The surface this binder covers is a mixed one: helices carrying greasy and acidic side chains, the edge of a neighboring β-sheet, and loops that add aromatic and positively charged groups. It belongs to a nuclear transport factor 2 family protein from Gammaproteobacteria, and the binder is a nanobody, a single antibody domain that makes contact mainly through three loops, CDR1, CDR2 and CDR3. Both chains are numbered sequentially, so the nanobody numbers follow no antibody scheme.

Target sequence: MKKFSVLAAATVLLFAVTAYAQQPTWDKTQMEVWSLVEQSWVDDVAENGKWPAAYVHDNYSAWGDDTAAPRGKDSAISWSRFADENGNTLKYELAPEAIAVANDTAVVHYNVSMVTENHEGKRSSSVGRITEVLIRDGRGWKWLGGVSYEPKLNK

Starting nanobody: QVQLVESGGGLVQAGGSLRLSCAASGITDGLGLMGWYRQAPGKERELVAGISRFGTATYYADSVKGRFTISRDNAKNTVYLQMNSLKPEDTAVYYCAADNVFDLDDSYWGQGTQVTVSS

A model of the two together, with the target as the first chain:
Amino acid sequence: MKKFSVLAAATVLLFAVTAYAQQPTWDKTQMEVWSLVEQSWVDDVAENGKWPAAYVHDNYSAWGDDTAAPRGKDSAISWSRFADENGNTLKYELAPEAIAVANDTAVVHYNVSMVTENHEGKRSSSVGRITEVLIRDGRGWKWLGGVSYEPKLNK
Amino acid sequence: QVQLVESGGGLVQAGGSLRLSCAASGITDGLGLMGWYRQAPGKERELVAGISRFGTATYYADSVKGRFTISRDNAKNTVYLQMNSLKPEDTAVYYCAADNVFDLDDSYWGQGTQVTVSS
Repeated sequence: MKKFSVLAAATVLLFAVTAYAQQPTWDKTQMEVWSLVEQSWVDDVAENGKWPAAYVHDNYSAWGDDTAAPRGKDSAISWSRFADENGNTLKYELAPEAIAVANDTAVVHYNVSMVTENHEGKRSSSVGRITEVLIRDGRGWKWLGGVSYEPKLNK
Repeated sequence: QVQLVESGGGLVQAGGSLRLSCAASGITDGLGLMGWYRQAPGKERELVAGISRFGTATYYADSVKGRFTISRDNAKNTVYLQMNSLKPEDTAVYYCAADNVFDLDDSYWGQGTQVTVSS
């Protein structure tokens, strides 16, 4: 399963021109969580088999706008292998927005912009708004779930 | 399998500047959060500044905010700490570190570089 997928290959002219205009300053725990999010994108884009299997809790449940129902861990692993054969991410940029941490739980909000290429070589641009929930699992963090969608533009 | 090597330390007068460098070598895939710690004689080591893998987020200890800037050049696998308006209390051995994103108690460390700020 890709970290983010869109149902249609619509060209969106949203620019990430200000994605780095104000870099957030966080505490150590928020930095640890964000670094894991960044690494998950490295692995997903590399298609090296680590995302989602190495990152998600056994009780993982996530719901992108590209599916009719949530996916659990086993489903997400199976679809990740399938998706790797059907397209590639050529570029992406992450824009972190907020991380809330309470006890053993972190909620991460961020935007992504990306350029993808399908198996026929057609390229498209897309943007996504992503919320992910992580929990402490031993000495690290694991994904418990999340939602992702392409935000609708307001007039 | 990751080696971190610091450079750029030295003796500087109060109010001066130094730029520390930390070059990473070996198997650098999966290096996420990197940062600088410091330890003064008789004190515990403290985290001074941190930077995420893509440089999209940073951390600074309150004692250095506005004076120190961390940056990262992923093409060179190098992290920098620009230290401005140095004070005698900044005197310490500065260590580069990289955290294991899957095990937060496991980290890679450099050998350290001495920074001495004279009054």

In the starting model, CDR2 lay over the target's helical Glu38 and Val42 and its strand residues Tyr92, Leu94 and Pro96. In CDR3, the binder's Asp103 and Asp105 formed salt bridges with the target's Arg139, while Val101 and Phe102 covered Leu36. The binder's framework residue Tyr37 hydrogen-bonded to the target's Lys28. Every structure here is a model, and every effect on binding was predicted from those modelled interfaces, not measured.

The first candidate carried Ala57Leu, in CDR2. Ala57 had packed against the target's Trp26 and Met31. Predicted binding was unchanged, so the parent stayed as it was. Leu57 kept those neighbors and added Trp34 and Pro96, but the binder's Thr56 lost its packing on Pro96 and Arg53 lost Val42. The new greasy contacts may simply have been offset by those losses.

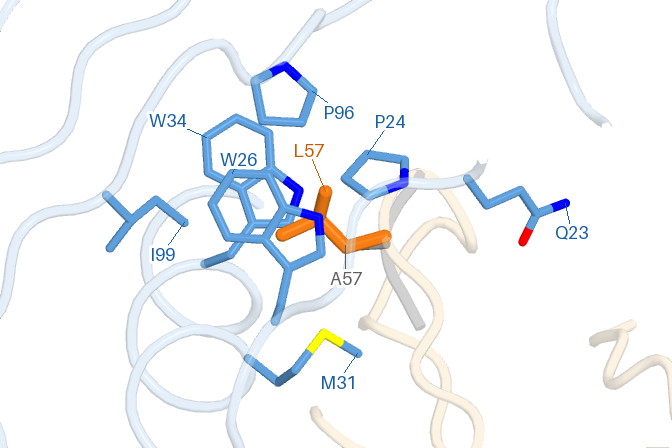
Ala57Leu in close-up, with the old side chain gray, the new one orange, and target residues including Trp26, Met31, Trp34 and Pro96 blue. In every panel, a dashed line is a polar contact in that particular model; the text counts only contacts that most of the models share.

Next came Gly30Ser in CDR1 together with Tyr59Trp at the end of CDR2. Gly30 had only grazed the target's Gln39, and Tyr59 had packed on Asp27. Predicted binding was weaker, and the parent was kept. Trp59 still covered Asp27 and also reached Trp26, while Ser30 held no steady contact. The contacts do not explain the drop, and the pair cannot be separated.

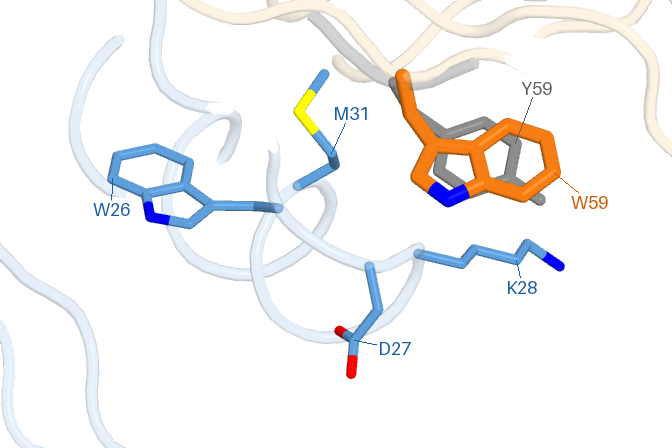
Tyr59Trp in close-up, beside the target's Trp26, Asp27, Lys28 and Met31.

Another pair joined Ser52Ile in CDR2 to Phe102Tyr in CDR3. Ser52 had hydrogen-bonded to the target's Glu38, and Phe102 had packed on Leu36 and Tyr55. The combination was computed to be strongly unfavorable, leaving the parent in place. The model did not settle on a trustworthy interface, so no new contacts can be read from it. One plausible factor is that isoleucine's side chain cannot hydrogen-bond to Glu38 as serine's did, but this candidate alone cannot assign the blame.

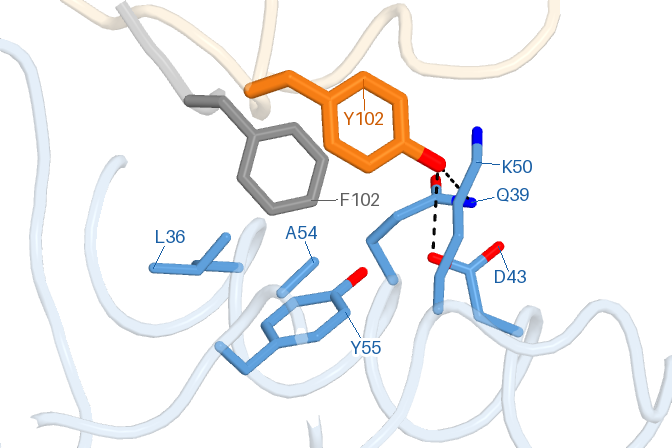
Phe102Tyr in close-up, with the target's Leu36, Asp43, Ala54 and Tyr55 among the residues drawn.

Gly30Asn was then tried alone, at the CDR1 position that had skimmed Gln39. Computed binding neither rose nor fell, and the parent carried on. Asn30 came only lightly near the target's Lys50. Nearby, the binder's Asp29 gained a backbone hydrogen bond to Gln39, while Val101 lost its packing on Ser35. With so little contact from residue 30 itself, a small effect is unsurprising.

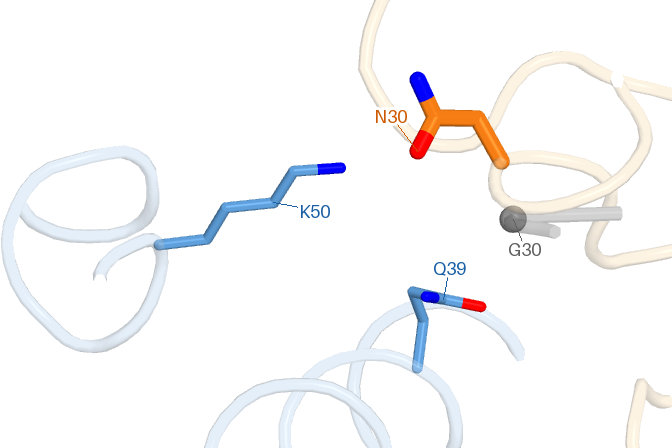
Gly30Asn in close-up, near the target's Gln39 and Lys50.

The following candidate combined Leu33Gln in CDR1 with Thr56Asn in CDR2. Leu33 had packed on the target's Met31 and Glu32; Thr56 had hydrogen-bonded to Trp34 and Glu38 and packed on Pro96. Together they were predicted to weaken binding, so the parent was retained. Gln33 still touched Met31, and its backbone hydrogen-bonded to Ser35. Asn56 kept Trp34 and Pro96 and bonded to the backbone of Leu94, but lost Glu38. Tyr37 also lost its bond to Lys28. The missing polar links may have mattered, though the replacements were not tested separately.

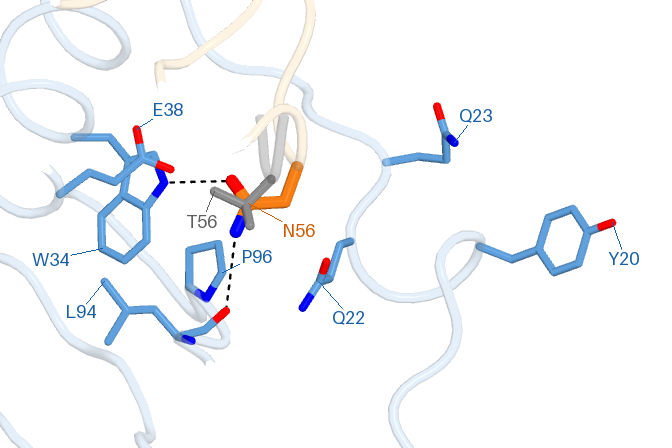
Thr56Asn in close-up, facing the target's Trp34, Glu38, Leu94 and Pro96.

Two neighboring CDR2 residues changed at once in Ala57Trp and Thr58Trp. Ala57 sat against Trp26 and Met31, while Thr58 made backbone-to-backbone hydrogen bonds with the target's Pro24 and Trp26. Predicted binding was sharply reduced, and the parent remained. Here too the model gave no reliable placement of the interface. Since leucine had been tolerated at 57, the sheer bulk of two tryptophans is a likelier problem than greasiness, but their separate effects are unknown.

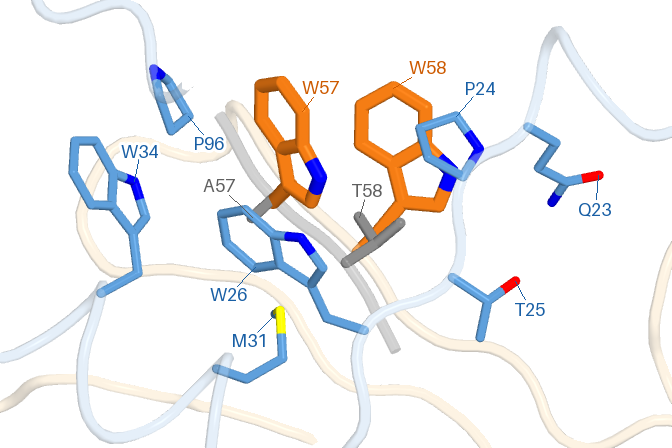
Ala57Trp and Thr58Trp in close-up, around the target's Pro24, Trp26, Met31 and Trp34.

Gly30Asn returned, now paired with Asp99Glu in CDR3. Gly30 still only brushed Gln39, and Asp99 sat close to the target's Glu32, like charge facing like charge. Predicted binding was improved, and this candidate became the new parent. Glu99 remained near Glu32 but formed a salt bridge with the target's Lys28. Because Gly30Asn had been neutral alone, the gain probably came largely from Asp99Glu, whose longer side chain can carry the negative charge farther.

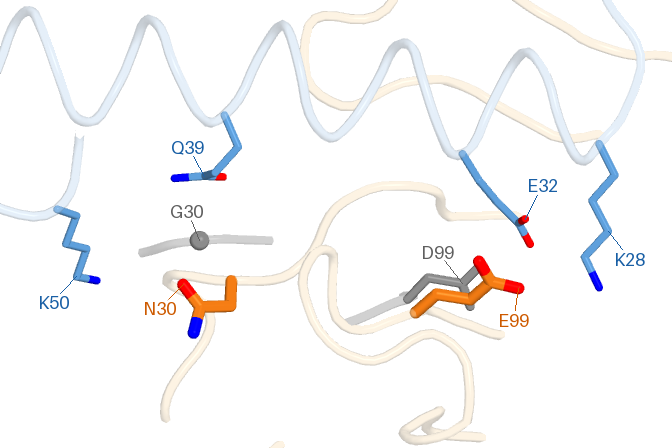
Asp99Glu and Gly30Asn in close-up, with the target's Lys28, Glu32, Gln39 and Lys50.

From this new parent, Arg53Lys was tried in CDR2. Arg53 hydrogen-bonded through its backbone to Ser35 and Glu38, packed on both, and made a further hydrogen bond to Gln39. The replacement was computed to be favorable, and Lys53 was carried forward. It kept all those hydrogen bonds and the packing on Glu38, with packing on Gln39 in place of Ser35. The positive charge was preserved, but these nearly identical contacts do not explain the improvement.

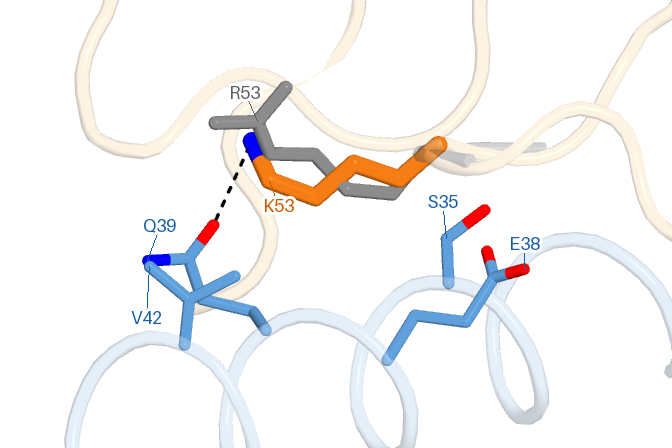
Arg53Lys in close-up, against the target's Ser35, Glu38, Gln39 and Val42.

Phe54Gly in CDR2 was paired with Glu99Asp, which restored the original CDR3 residue. Phe54 packed on the target's Glu38, Val42, Tyr92 and Leu94 and hydrogen-bonded to Glu38 through its backbone; Glu99 held the salt bridge with Lys28. Computed binding went down, and the parent stood. Gly54 kept only the backbone bond, and Asp99 lost Lys28 while staying near Glu32. Losing a greasy side chain and a salt bridge together offers a reasonable explanation, without showing which loss cost more.

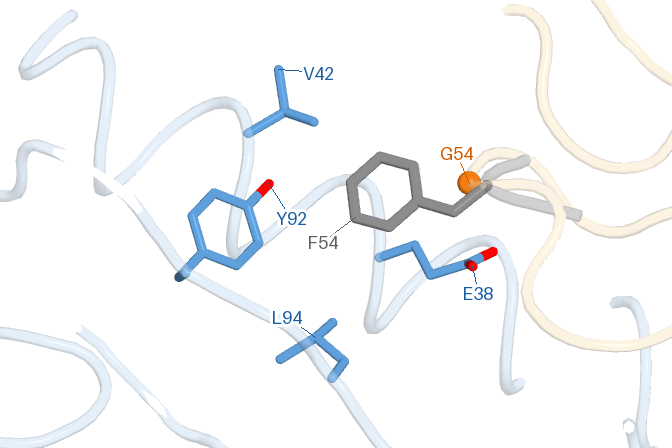
Phe54Gly in close-up, over the target's Glu38, Val42, Tyr92 and Leu94.

A gentler replacement at the same position, Phe54Ile, came with Phe102Tyr. Phe54 covered the greasy patch just described, and Phe102 packed on Leu36 and Tyr55. The pair left predicted binding level with the parent, which was kept. Ile54 held Glu38, Val42 and Tyr92 but not Leu94. Tyr102 preserved the packing of Phe102 and added hydrogen bonds to the target's Asp43 and Tyr55. Tyrosine therefore looks compatible with this site, which shifts suspicion for the earlier failed pairing toward Ser52Ile, although the different partners leave room for doubt.

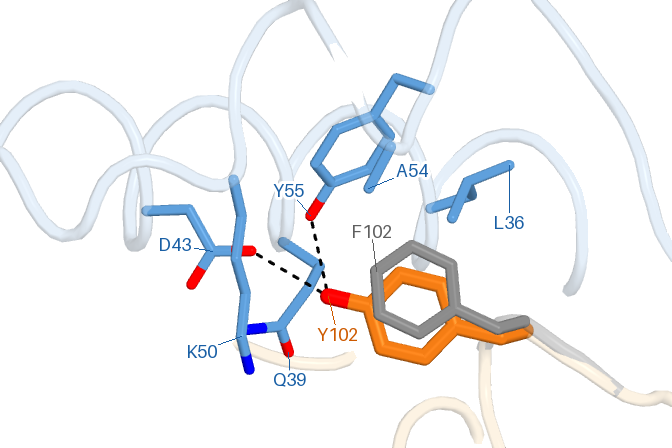
Phe102Tyr in close-up, near the target's Leu36, Asp43 and Tyr55.

Gly32Ser tested a CDR1 position that had made only slight contact with the target's Ser35. Predicted binding was weaker, and the parent did not change. Ser32 nevertheless hydrogen-bonded to Ser35, including its backbone. The added bonds give no reason for the loss; they show only that a new hydrogen bond need not improve the prediction.

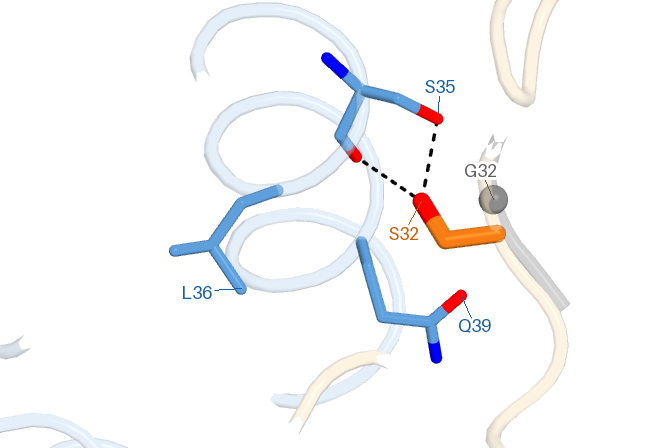
Gly32Ser in close-up, beside the target's Ser35, Leu36 and Gln39.

In CDR3, Phe102Thr replaced the aromatic residue resting on Leu36 and Tyr55. This was predicted to weaken binding, so Phe102 stayed in the parent. Thr102 made only slight contact with Leu36, Tyr55, Arg139 and Gly140. The likely reason is size: threonine has no ring and offers much less surface for packing.

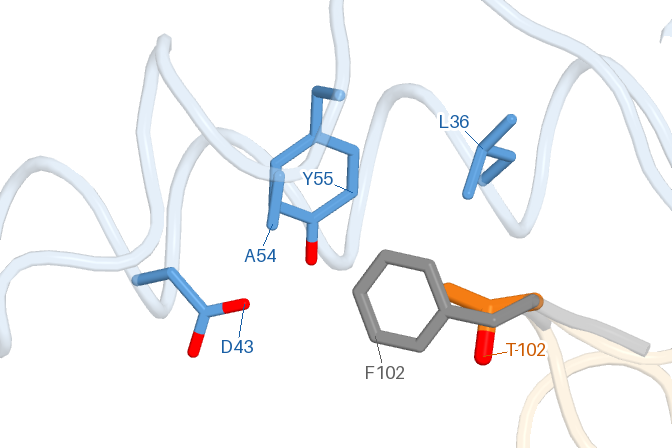
Phe102Thr in close-up, with the target's Leu36, Asp43, Ala54 and Tyr55.

Gly32Asn was combined with Lys53Arg, which put the original residue back at 53. Gly32 had grazed Ser35, while Lys53 packed on Glu38 and Gln39 and hydrogen-bonded to Ser35, Glu38 and Gln39. Predicted binding fell heavily, and the parent was retained. Asn32 bonded to and packed on Ser35, and Arg53 kept Lys53's contacts. Elsewhere, Thr56 lost Pro96 and Phe102 lost Leu36. Those losses may have contributed, but the share due to each replacement is unresolved.

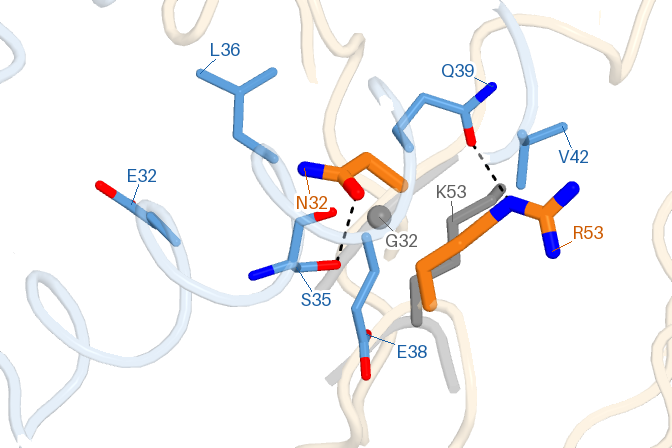
Lys53Arg and Gly32Asn in close-up, around the target's Glu32, Ser35, Glu38 and Gln39.

Phe54Leu and Ala57Leu then changed CDR2 in two places. Phe54 packed on Glu38, Val42, Tyr92 and Leu94, and Ala57 on Trp26 and Met31. Predicted binding was stronger, and both leucines entered the parent. Leu54 kept its neighbors except Leu94, along with its backbone bond to Glu38. Leu57 added Trp34 and Pro96, while Thr56 again lost its packing on Pro96. Leucine is greasy enough to suit both places, but the pair alone does not reveal the source of the gain.

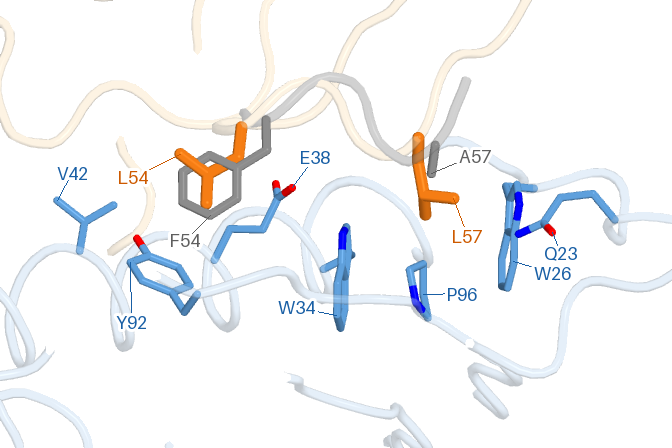
Phe54Leu and Ala57Leu in close-up, among the target's Trp26, Trp34, Val42, Tyr92 and Pro96.

Leu57Ala took one of those leucines back out. Leu57 had been packing on Trp26, Met31, Trp34 and Pro96. Predicted binding was unchanged, and the parent kept Leu57. Ala57 touched only Trp26 and Met31, so the wider contact appears to add little. By inference, Phe54Leu accounted for most of the preceding improvement.

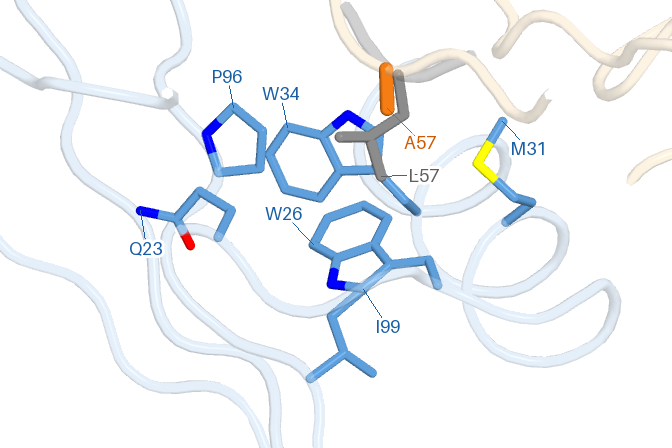
Leu57Ala in close-up, with the target's Trp26, Met31, Trp34 and Pro96.

The overall best was therefore the candidate that introduced Leu54 and Leu57, on top of Asn30, Lys53 and Glu99. Its predicted binding is much stronger than that of the starting nanobody, and its modelled interface is confident.

Best design: QVQLVESGGGLVQAGGSLRLSCAASGITDNLGLMGWYRQAPGKERELVAGISKLGTLTYYADSVKGRFTISRDNAKNTVYLQMNSLKPEDTAVYYCAAENVFDLDDSYWGQGTQVTVSS

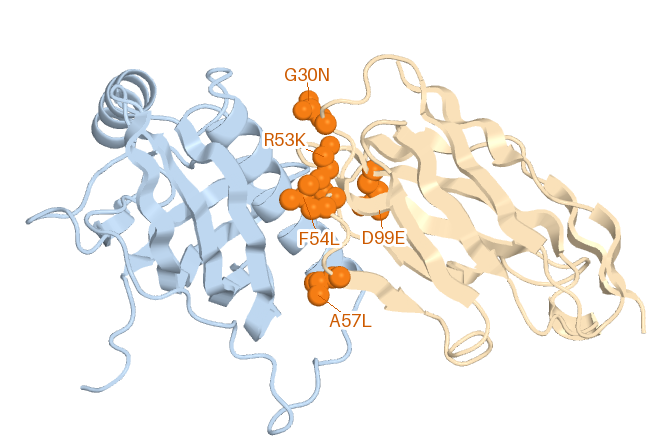
The whole complex, target pale blue and binder pale orange, with the side chains that differ from the start shown as orange spheres.

What this target wants, as far as the predictions go, begins with CDR2. They favor a mid-sized greasy side chain at 54, ideally leucine, over the target's Val42 and Tyr92; glycine there came with a loss, though alongside another change. Position 53 favors lysine over arginine, for reasons the contacts leave open. At 57, alanine and leucine serve about equally, while a tryptophan pair at 57 and 58 is best avoided. Keeping Ser52 and Thr56, which hydrogen-bond to Glu38, is the cautious choice, since their replacements were tested only in pairs.

In CDR3, the predictions favor glutamate at 99, where it can pair with the target's Lys28, and an aromatic residue at 102, against Leu36 and Tyr55: phenylalanine or probably tyrosine, not threonine. Asp103 and Asp105 were never varied, but their salt bridges with the target's Arg139 persisted in the best model and are sensible to keep.

In CDR1, glycine at 32 is favored over serine, and probably over asparagine, despite the extra hydrogen bonds those offer. Asparagine at 30 is tolerated, and Leu33 is worth keeping for its packing on Met31, though its replacement was never isolated. The broader lesson is to match charge, size and greasiness to each part of the surface, and not to assume that more contacts mean stronger predicted binding.